# Designing a minibinder for an Asp23/Gls24 family protein

An exposed β-strand edge beside a helix poses a double chemical problem: its backbone needs hydrogen-bond partners, while the neighboring leucines and valines need shelter from water, with charged residues close by. Our target, an Asp23/Gls24 family envelope stress response protein from *Boudabousia liubingyangii*, offers such a site. All structures and binding effects here are computed, not measured.

The target sequence, possibly one domain of the protein: MAARAMNNTVRAATAEAFEVPTAAVSVSMQQDEAPLHVRVTTALPDKALASGTDLVTVLTTKRAALQPRLTHLLGAEVGTLDLTVASIYHPHEKEVTPTQRNRVE

The starting 85-residue minibinder: MSEKLKKFSRKLKGIEEVIPNGVYTVAVRTVDENGYKSAYMSSRDGEPEDPSKLLEMLYDMLEEAEKNNDKDMVEVLKELIKEYQ

Computed backbone of the complex, before any changes:
Amino acid sequence: MAARAMNNTVRAATAEAFEVPTAAVSVSMQQDEAPLHVRVTTALPDKALASGTDLVTVLTTKRAALQPRLTHLLGAEVGTLDLTVASIYHPHEKEVTPTQRNRVE
Amino acid sequence: MSEKLKKFSRKLKGIEEVIPNGVYTVAVRTVDENGYKSAYMSSRDGEPEDPSKLLEMLYDMLEEAEKNNDKDMVEVLKELIKEYQ
Repeated sequence: MAARAMNNTVRAATAEAFEVPTAAVSVSMQQDEAPLHVRVTTALPDKALASGTDLVTVLTTKRAALQPRLTHLLGAEVGTLDLTVASIYHPHEKEVTPTQRNRVE
Repeated sequence: MSEKLKKFSRKLKGIEEVIPNGVYTVAVRTVDENGYKSAYMSSRDGEPEDPSKLLEMLYDMLEEAEKNNDKDMVEVLKELIKEYQ
């Protein structure tokens, strides 16, 4: 029960950080006591590939922000965070416009 | 600064660097003629001198690339794995 709640928390935080659906994120935790050892596999949105972006810097920066955020959200220290991108998420292709694809108030 | 970590960043169809501060990052990407790009990346705690950790990361990426039928990425990852063994 607690481990499932922690997995869902990690999935949600990762999905937010990478701007992908939570279904695109997989979580594995080796222990349920601190320091936690967390492995995350996620998608990367296709736009992150397009702009001459330094992918190593993007991943390193997101990992550095995510690890302390997970510690805060879980209330337990995340001692290691293994973060892997292994798929590309294509949000634009999903849609001819279900209702709108522009911003809405 | 470990030279081993710098060497697994290949310029065949992918581009990446490693930042060694108790954490290292590997990223590989390809671009095809249609503008498609694929990227596989991993960032883990570990010392740069531990090549078994790097190989583990590369094999995990290879498994995903094979699952996705990404033949160019599979070729690149196999070359990286062979170089680092």

The binder's third strand pairs with the target's edge strand at Leu83 and Val85, while its second strand faces the target helix. Each variant is made from, and compared with, the best design so far, called the incumbent. Residues belong to the binder unless assigned to the target.

## Glu56 to Gln

What does changing Glu56 to Gln in the first helix do? The mutation is predicted to be tolerated, and the incumbent stays. Neither side chain makes steady contact with the target, so the charge seems dispensable.

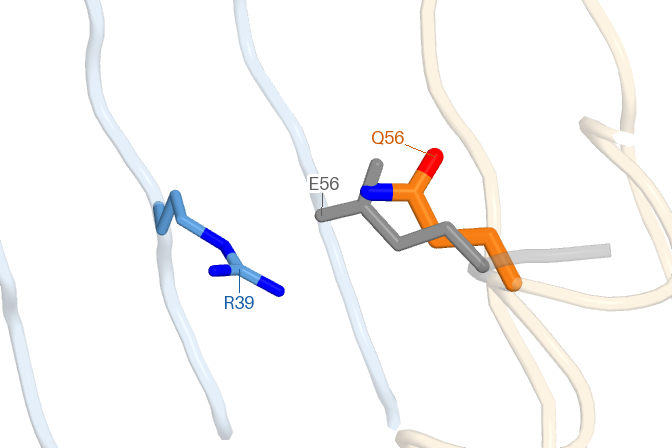
Glu56 to Gln with target Arg39, showing the old side chain in gray, the new in orange and the target in blue. In every panel, a dashed line is a polar contact in that particular model; the discussion ignores those that don't recur across predictions.

## Ser9 to Arg

How does Ser9 to Arg, in a loop, fare? It comes out behind in the prediction. Ser9 has no steady target contact, yet the variant cannot be placed reliably on the target. The contacts do not explain why.

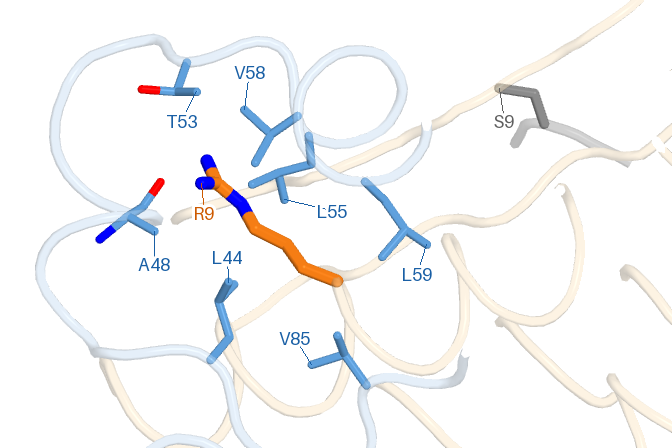
Ser9 to Arg, overlaid on the earlier pose, with target residues including Leu44, Leu55 and Leu59.

## Ala39 to Arg, Tyr40 to Phe, Met41 to Phe and Asp45 to Asn

What happens with these four mutations along the third strand? Together they are predicted to destabilize the complex, and its arrangement becomes uncertain. In the incumbent, Ala39 and Met41 face target leucines, Tyr40 rests on target Ala86, and Asp45 forms a salt bridge with target Arg63. Burying arginine or neutralizing Asp45 could be costly, but no single cause is isolated.

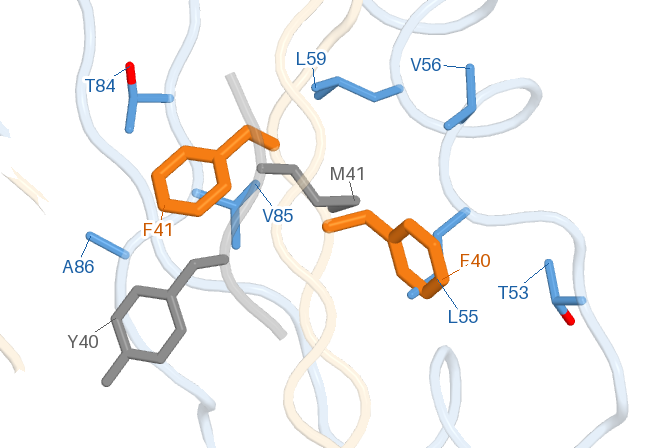
Met41 to Phe and Tyr40 to Phe, overlaid on the earlier pose, with target Leu55, Leu59, Val85 and Ala86.

## Met41 to Ala

What follows from Met41 to Ala alone? The mutation is predicted to be damaging. Met41 nestles among target Leu44, Leu55, Leu59 and Val85, and its backbone hydrogen-bonds to that valine. Alanine yields no dependable pose, probably because a methyl group leaves this hydrophobic pocket underfilled.

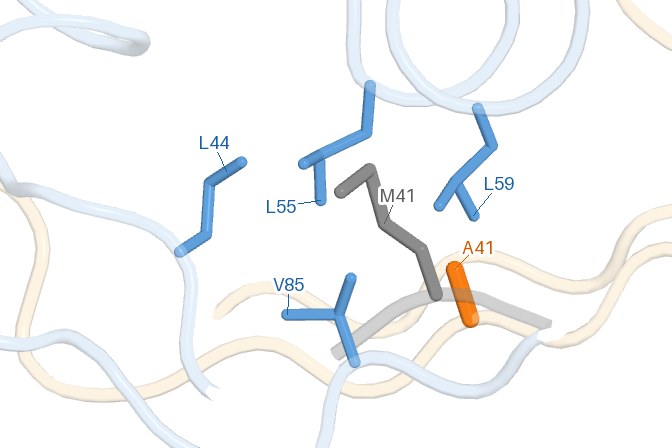
Met41 to Ala with target Leu44, Leu55, Leu59 and Val85.

## Met41 to Tyr

How does Met41 to Tyr compare? It falls behind the incumbent in the prediction, with no well-defined complex. Methionine can bend between the target's leucines, whereas a rigid ring tipped with a hydroxyl may suit neither the pocket's shape nor its chemistry.

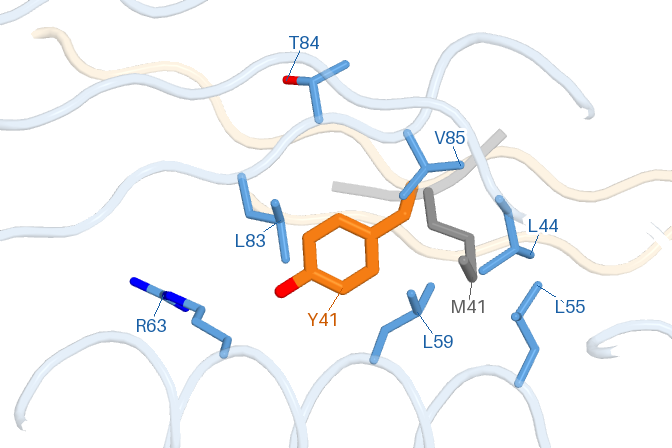
Met41 to Tyr with target residues including Leu44, Leu55, Leu59 and Val85.

## Gly14 to Leu, Asn21 to Asp, Asp45 to Gly and Asp72 to Glu

What comes of these mutations, spread over loops, the third strand and the second helix? The set is predicted to be damaging and leaves the docking uncertain. Only Asp45 had steady contacts, with target Arg63, Thr80 and Leu81. Losing its carboxylate is a plausible cause, though the other mutations could disturb the fold.

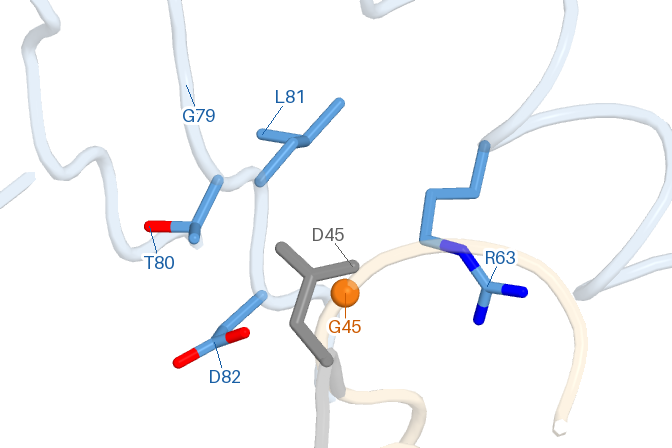
Asp45 to Gly with target residues including Arg63, Thr80 and Leu81.

## Tyr40 to Val

What is the effect of Tyr40 to Val in the third strand? It comes out about level in the prediction, so Tyr40 stays. Tyrosine lies against target Ala86, while valine only grazes target Thr84 and Val85. The ring appears optional, perhaps because valine suits a β-strand well.

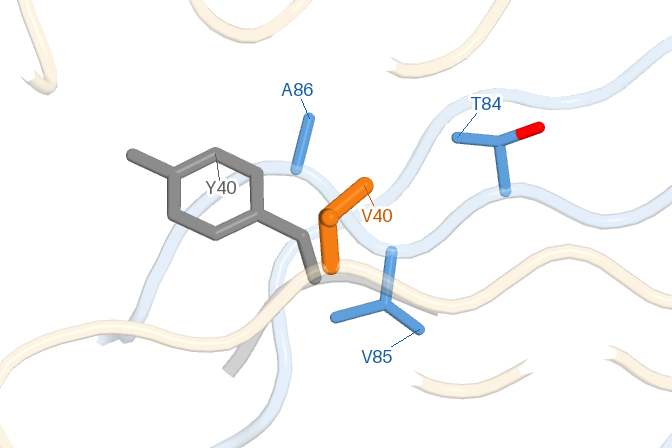
Tyr40 to Val with target Thr84, Val85 and Ala86.

## Ala27 to Met

How does the second strand respond to Ala27 to Met? The mutation is predicted to destabilize the complex. Alanine just brushes target Leu55 and Val56, and methionine gives no trustworthy pose. A light contact need not mean there is room to grow.

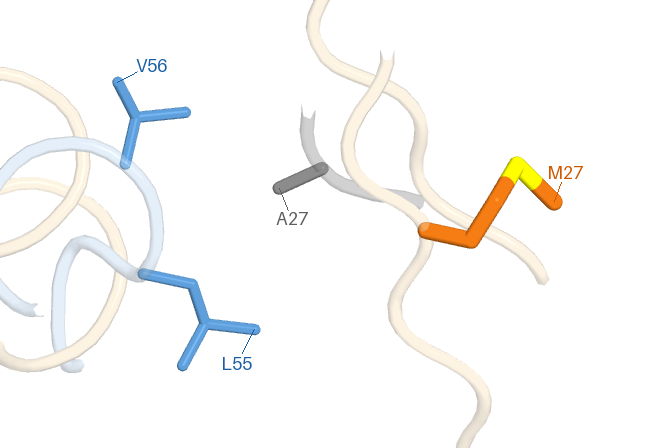
Ala27 to Met, overlaid on the earlier pose, with target Leu55 and Val56.

## Met41 to Gln

Where does Met41 to Gln land? It comes out behind in the prediction, without a reliable binding arrangement. Glutamine has roughly methionine's reach, but its amide needs hydrogen bonds that the target's leucine and valine side chains cannot supply. The pocket seems to require nonpolar character as well as fit.

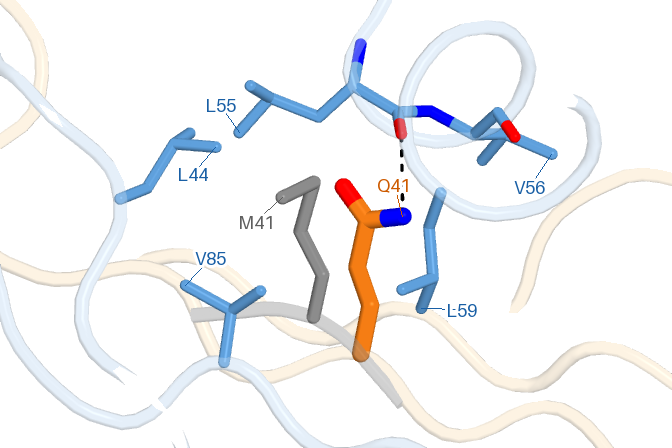
Met41 to Gln with target residues including Leu44, Leu55, Leu59 and Val85.

## Arg44 to His

What does Arg44 to His do in the third strand? It is predicted to be damaging, and the binder's placement becomes unclear. Arg44 sits near the like charge of target Arg39, but also lies against target Asp82. Its reach and positive charge beside that acid may outweigh the repulsion.

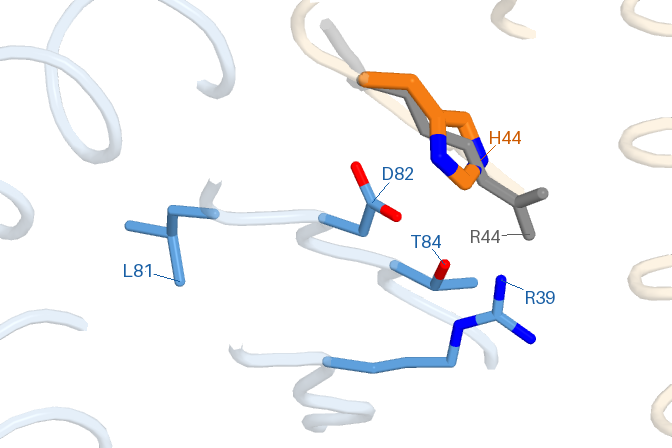
Arg44 to His with target Arg39, Leu81, Asp82 and Thr84.

## Lys37 to Arg, Ser38 to Thr, Tyr40 to Gly and Asp60 to Ile

How do these mutations in the third strand and first helix fare? The variant comes out behind in the prediction, with no convincing pose. Lys37 and Ser38 only skimmed the target, Tyr40 met target Ala86, and Asp60 formed a salt bridge with target Arg39. Glycine may loosen the strand and isoleucine cannot keep the bridge, but their effects are inseparable here.

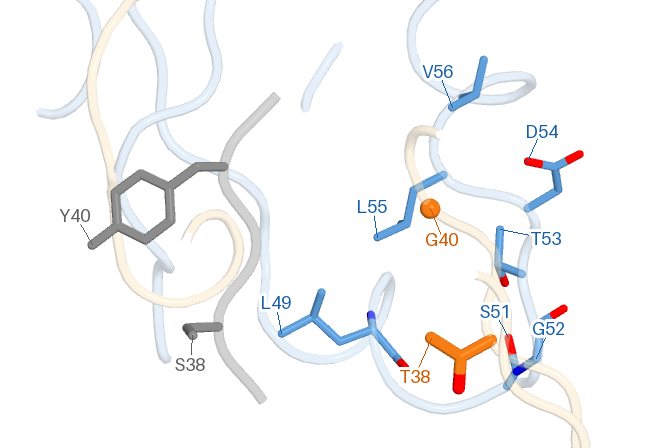
Tyr40 to Gly and Ser38 to Thr, overlaid on the earlier pose, with target residues including Leu49, Thr53 and Leu55.

## Val23 to Ile, Met41 to Phe, Ser43 to Asp and Asp45 to Glu

What about these mutations across the second and third strands? They are predicted to destabilize the complex, leaving its geometry unresolved. Val23 and Asp45 flanked target Arg63, while Met41 and Ser43 touched target Leu59. Every replacement is larger, so crowding is possible, as is a penalty for placing Asp43 beside a leucine.

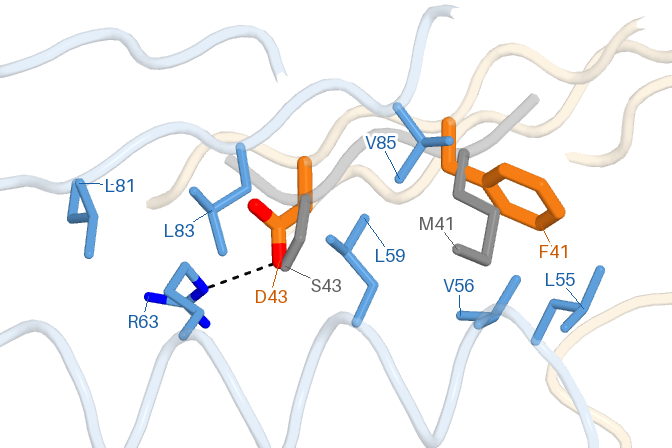
Met41 to Phe and Ser43 to Asp with target residues including Leu59, Arg63, Leu83 and Val85.

## Ser9 to Gly

What does Ser9 to Gly bring to the loop? It is predicted to be advantageous, and Gly9 enters the incumbent. Neither residue steadily touches the target, so contacts offer no explanation. Given the arginine result, this loop may prefer a small residue with backbone freedom.

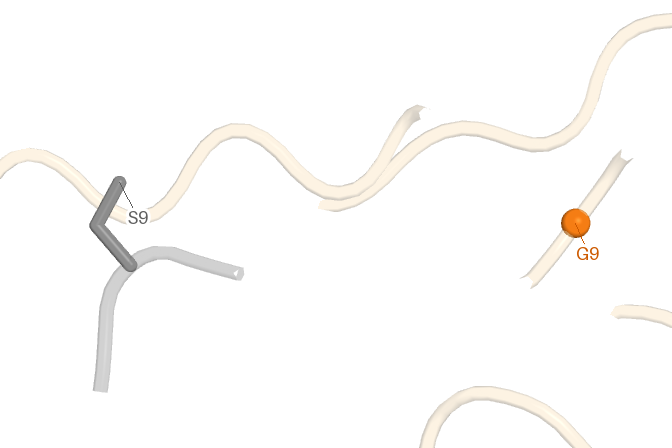
Ser9 to Gly, with the old binder overlaid on the new pose and no target residue close enough to draw.

## Met41 to Ala alongside Gly9

How does Met41 to Ala behave in this new incumbent? It comes out behind in the prediction. Ala41 keeps the backbone hydrogen bond to target Val85 but gives up methionine's pocket contacts. Arg44 gains a salt bridge with target Asp82, which apparently cannot make up for the lost packing.

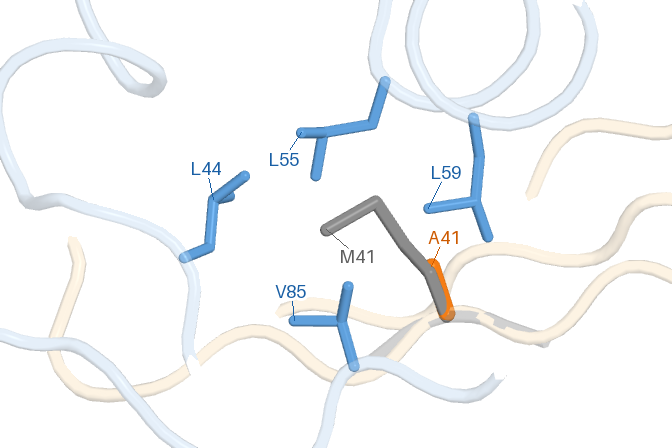
Met41 to Ala in the Gly9 design, with target Leu44, Leu55, Leu59 and Val85.

## Glu17 to Tyr, Pro20 to Lys, Ala39 to Val and Glu64 to His

What do these mutations in the sheet and first helix do? Together they are predicted to stabilize the complex, and all four are carried forward.

Ala39 touched target Leu49, and Val39 also reaches target Leu55. His64 keeps glutamate's contact with target Ala86 and adds target Thr41. Tyr17 newly grazes target Val56, while position 20 remains out of contact. Elsewhere, Thr25 trades its hydrogen bond to target Thr60 for packing, and Arg29 leaves target Leu55. Better hydrophobic coverage may help, but no mutation can take sole credit.

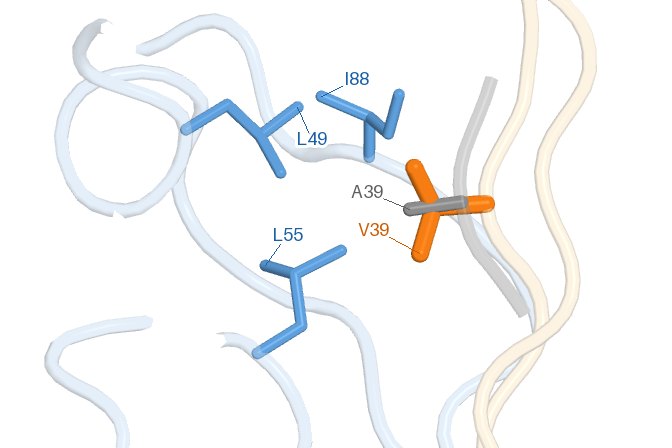
Ala39 to Val with target Leu49, Leu55 and Ile88.

## Met41 to Ala alongside Val39

With valine nearby, what does Met41 to Ala do? It is predicted to be damaging. The backbone bond to target Val85 survives, but the pocket packing goes, and Val39 loses target Leu55. Thr25 returns to hydrogen-bonding with target Thr60 and Asp60 bridges to target Arg39, yet these polar gains seem insufficient.

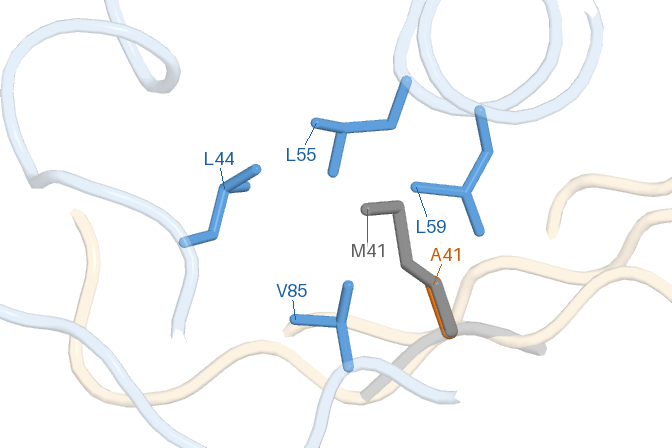
Met41 to Ala in the Val39 design, with target Leu44, Leu55, Leu59 and Val85.

## Val39 to Ser

What happens when Val39 becomes Ser? The variant comes out far behind in the prediction, with no credible pose. Valine covers target Leu49 and Leu55, whereas serine offers that oily surface a hydroxyl and less bulk. Since alanine also supported a complex, polarity may matter beyond size alone.

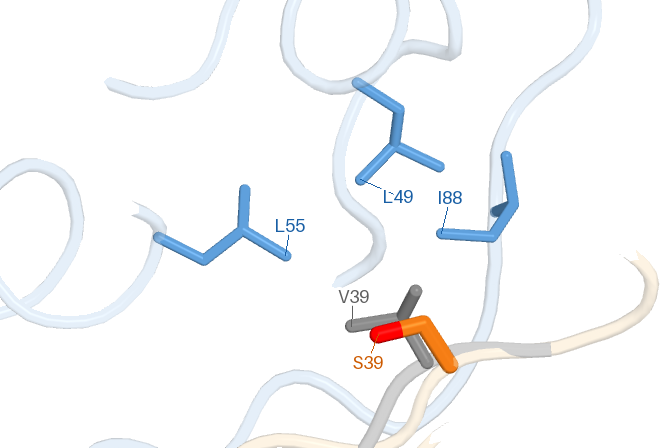
Val39 to Ser with target Leu49, Leu55 and Ile88.

## Met1 to Ser, Glu16 to Ile, Tyr36 to Asn and Met41 to Ala

How does this combination of loop and strand mutations fare? It is predicted to destabilize the complex. Position 1 stays out of contact, and Ile16 removes a like-charge encounter with target Asp54. However, Asn36 loses tyrosine's contact with target Leu49, and Ala41 retains only its packing on target Leu59 and backbone bond to target Val85. Met41 to Ala could suffice to explain the result, leaving the other mutations unjudged.

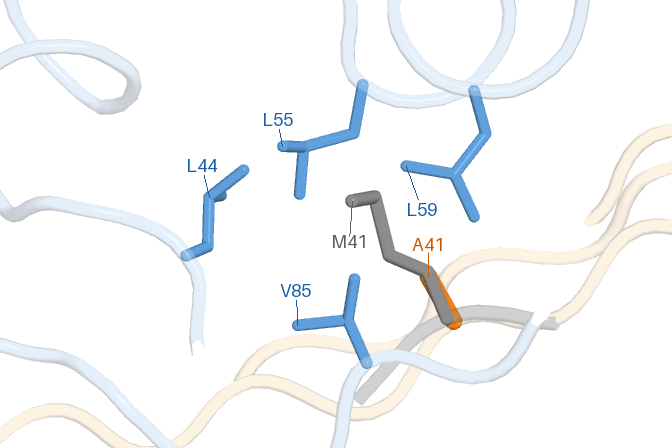
Met41 to Ala within this combination, with target Leu44, Leu55, Leu59 and Val85.

## Thr25 to Tyr

What does Thr25 to Tyr do in the second strand? It comes out ahead in the prediction and becomes the incumbent. Threonine touched target Val56, Leu59 and Thr60. Tyrosine gives up Val56 but extends to target Arg63, plausibly because a broad ring lies well along a helix and against arginine's long side chain.

Neighbors adjust too. Glu16 hydrogen-bonds to the backbone of target Val56, Arg29 and Tyr36 settle against target Leu55, and Ser43 loses its contact with target Leu59.

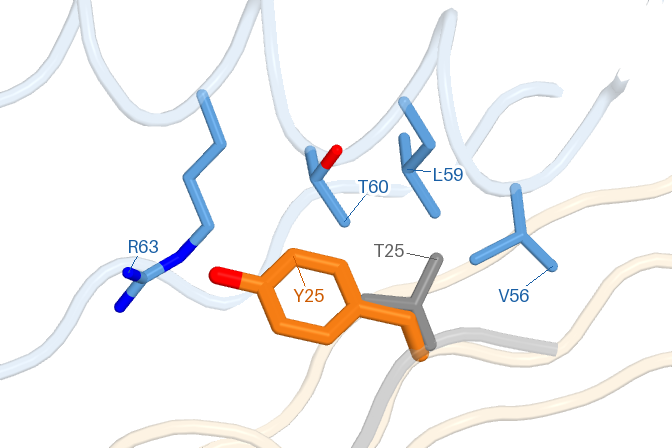
Thr25 to Tyr with target Val56, Leu59, Thr60 and Arg63.

## The resulting design

The best design carries Gly9, Tyr17, Lys20, Tyr25, Val39 and His64. It comes out far ahead of the start in the prediction, with a confidently modelled interface.

Its sequence: MSEKLKKFGRKLKGIEYVIKNGVYYVAVRTVDENGYKSVYMSSRDGEPEDPSKLLEMLYDMLEHAEKNNDKDMVEVLKELIKEYQ

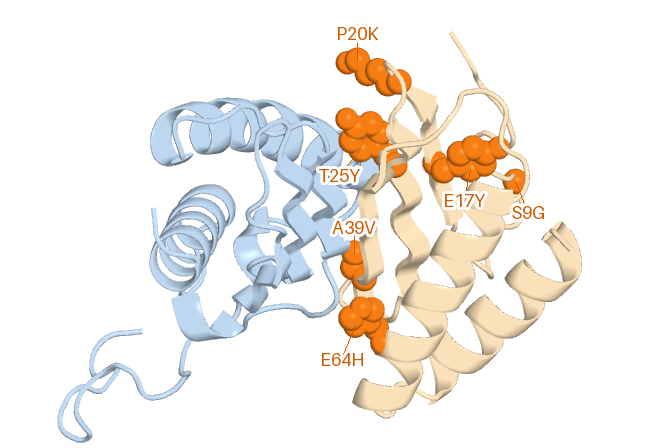
The whole final complex, with the target in pale blue, the binder in pale orange and side chains that differ from the start as orange spheres.

## What this target wants

The predictions favor a binder strand that pairs, through positions 41 and 43, with target Val85 and Leu83, and that covers the adjacent leucines. Position 41 needs a flexible nonpolar side chain: methionine beats alanine, tyrosine and glutamine. Position 39 suits a compact hydrophobic residue such as valine against target Leu49 and Leu55, and position 25 suits tyrosine along target Leu59, Thr60 and Arg63.

At the polar end, the predictions favor keeping Arg44 beside target Asp82. Asp45 opposite target Arg63 also looks worth keeping, although it was only changed in combinations. Positions 40 and 56 allow some latitude, and glycine is preferred at 9.

The things to avoid are polar groups at 39 or 41, an underfilled pocket at 41, and long side chains at 9 or 27. In these models, extra polar contacts elsewhere do not compensate for leaving the target's hydrophobic pocket unfilled.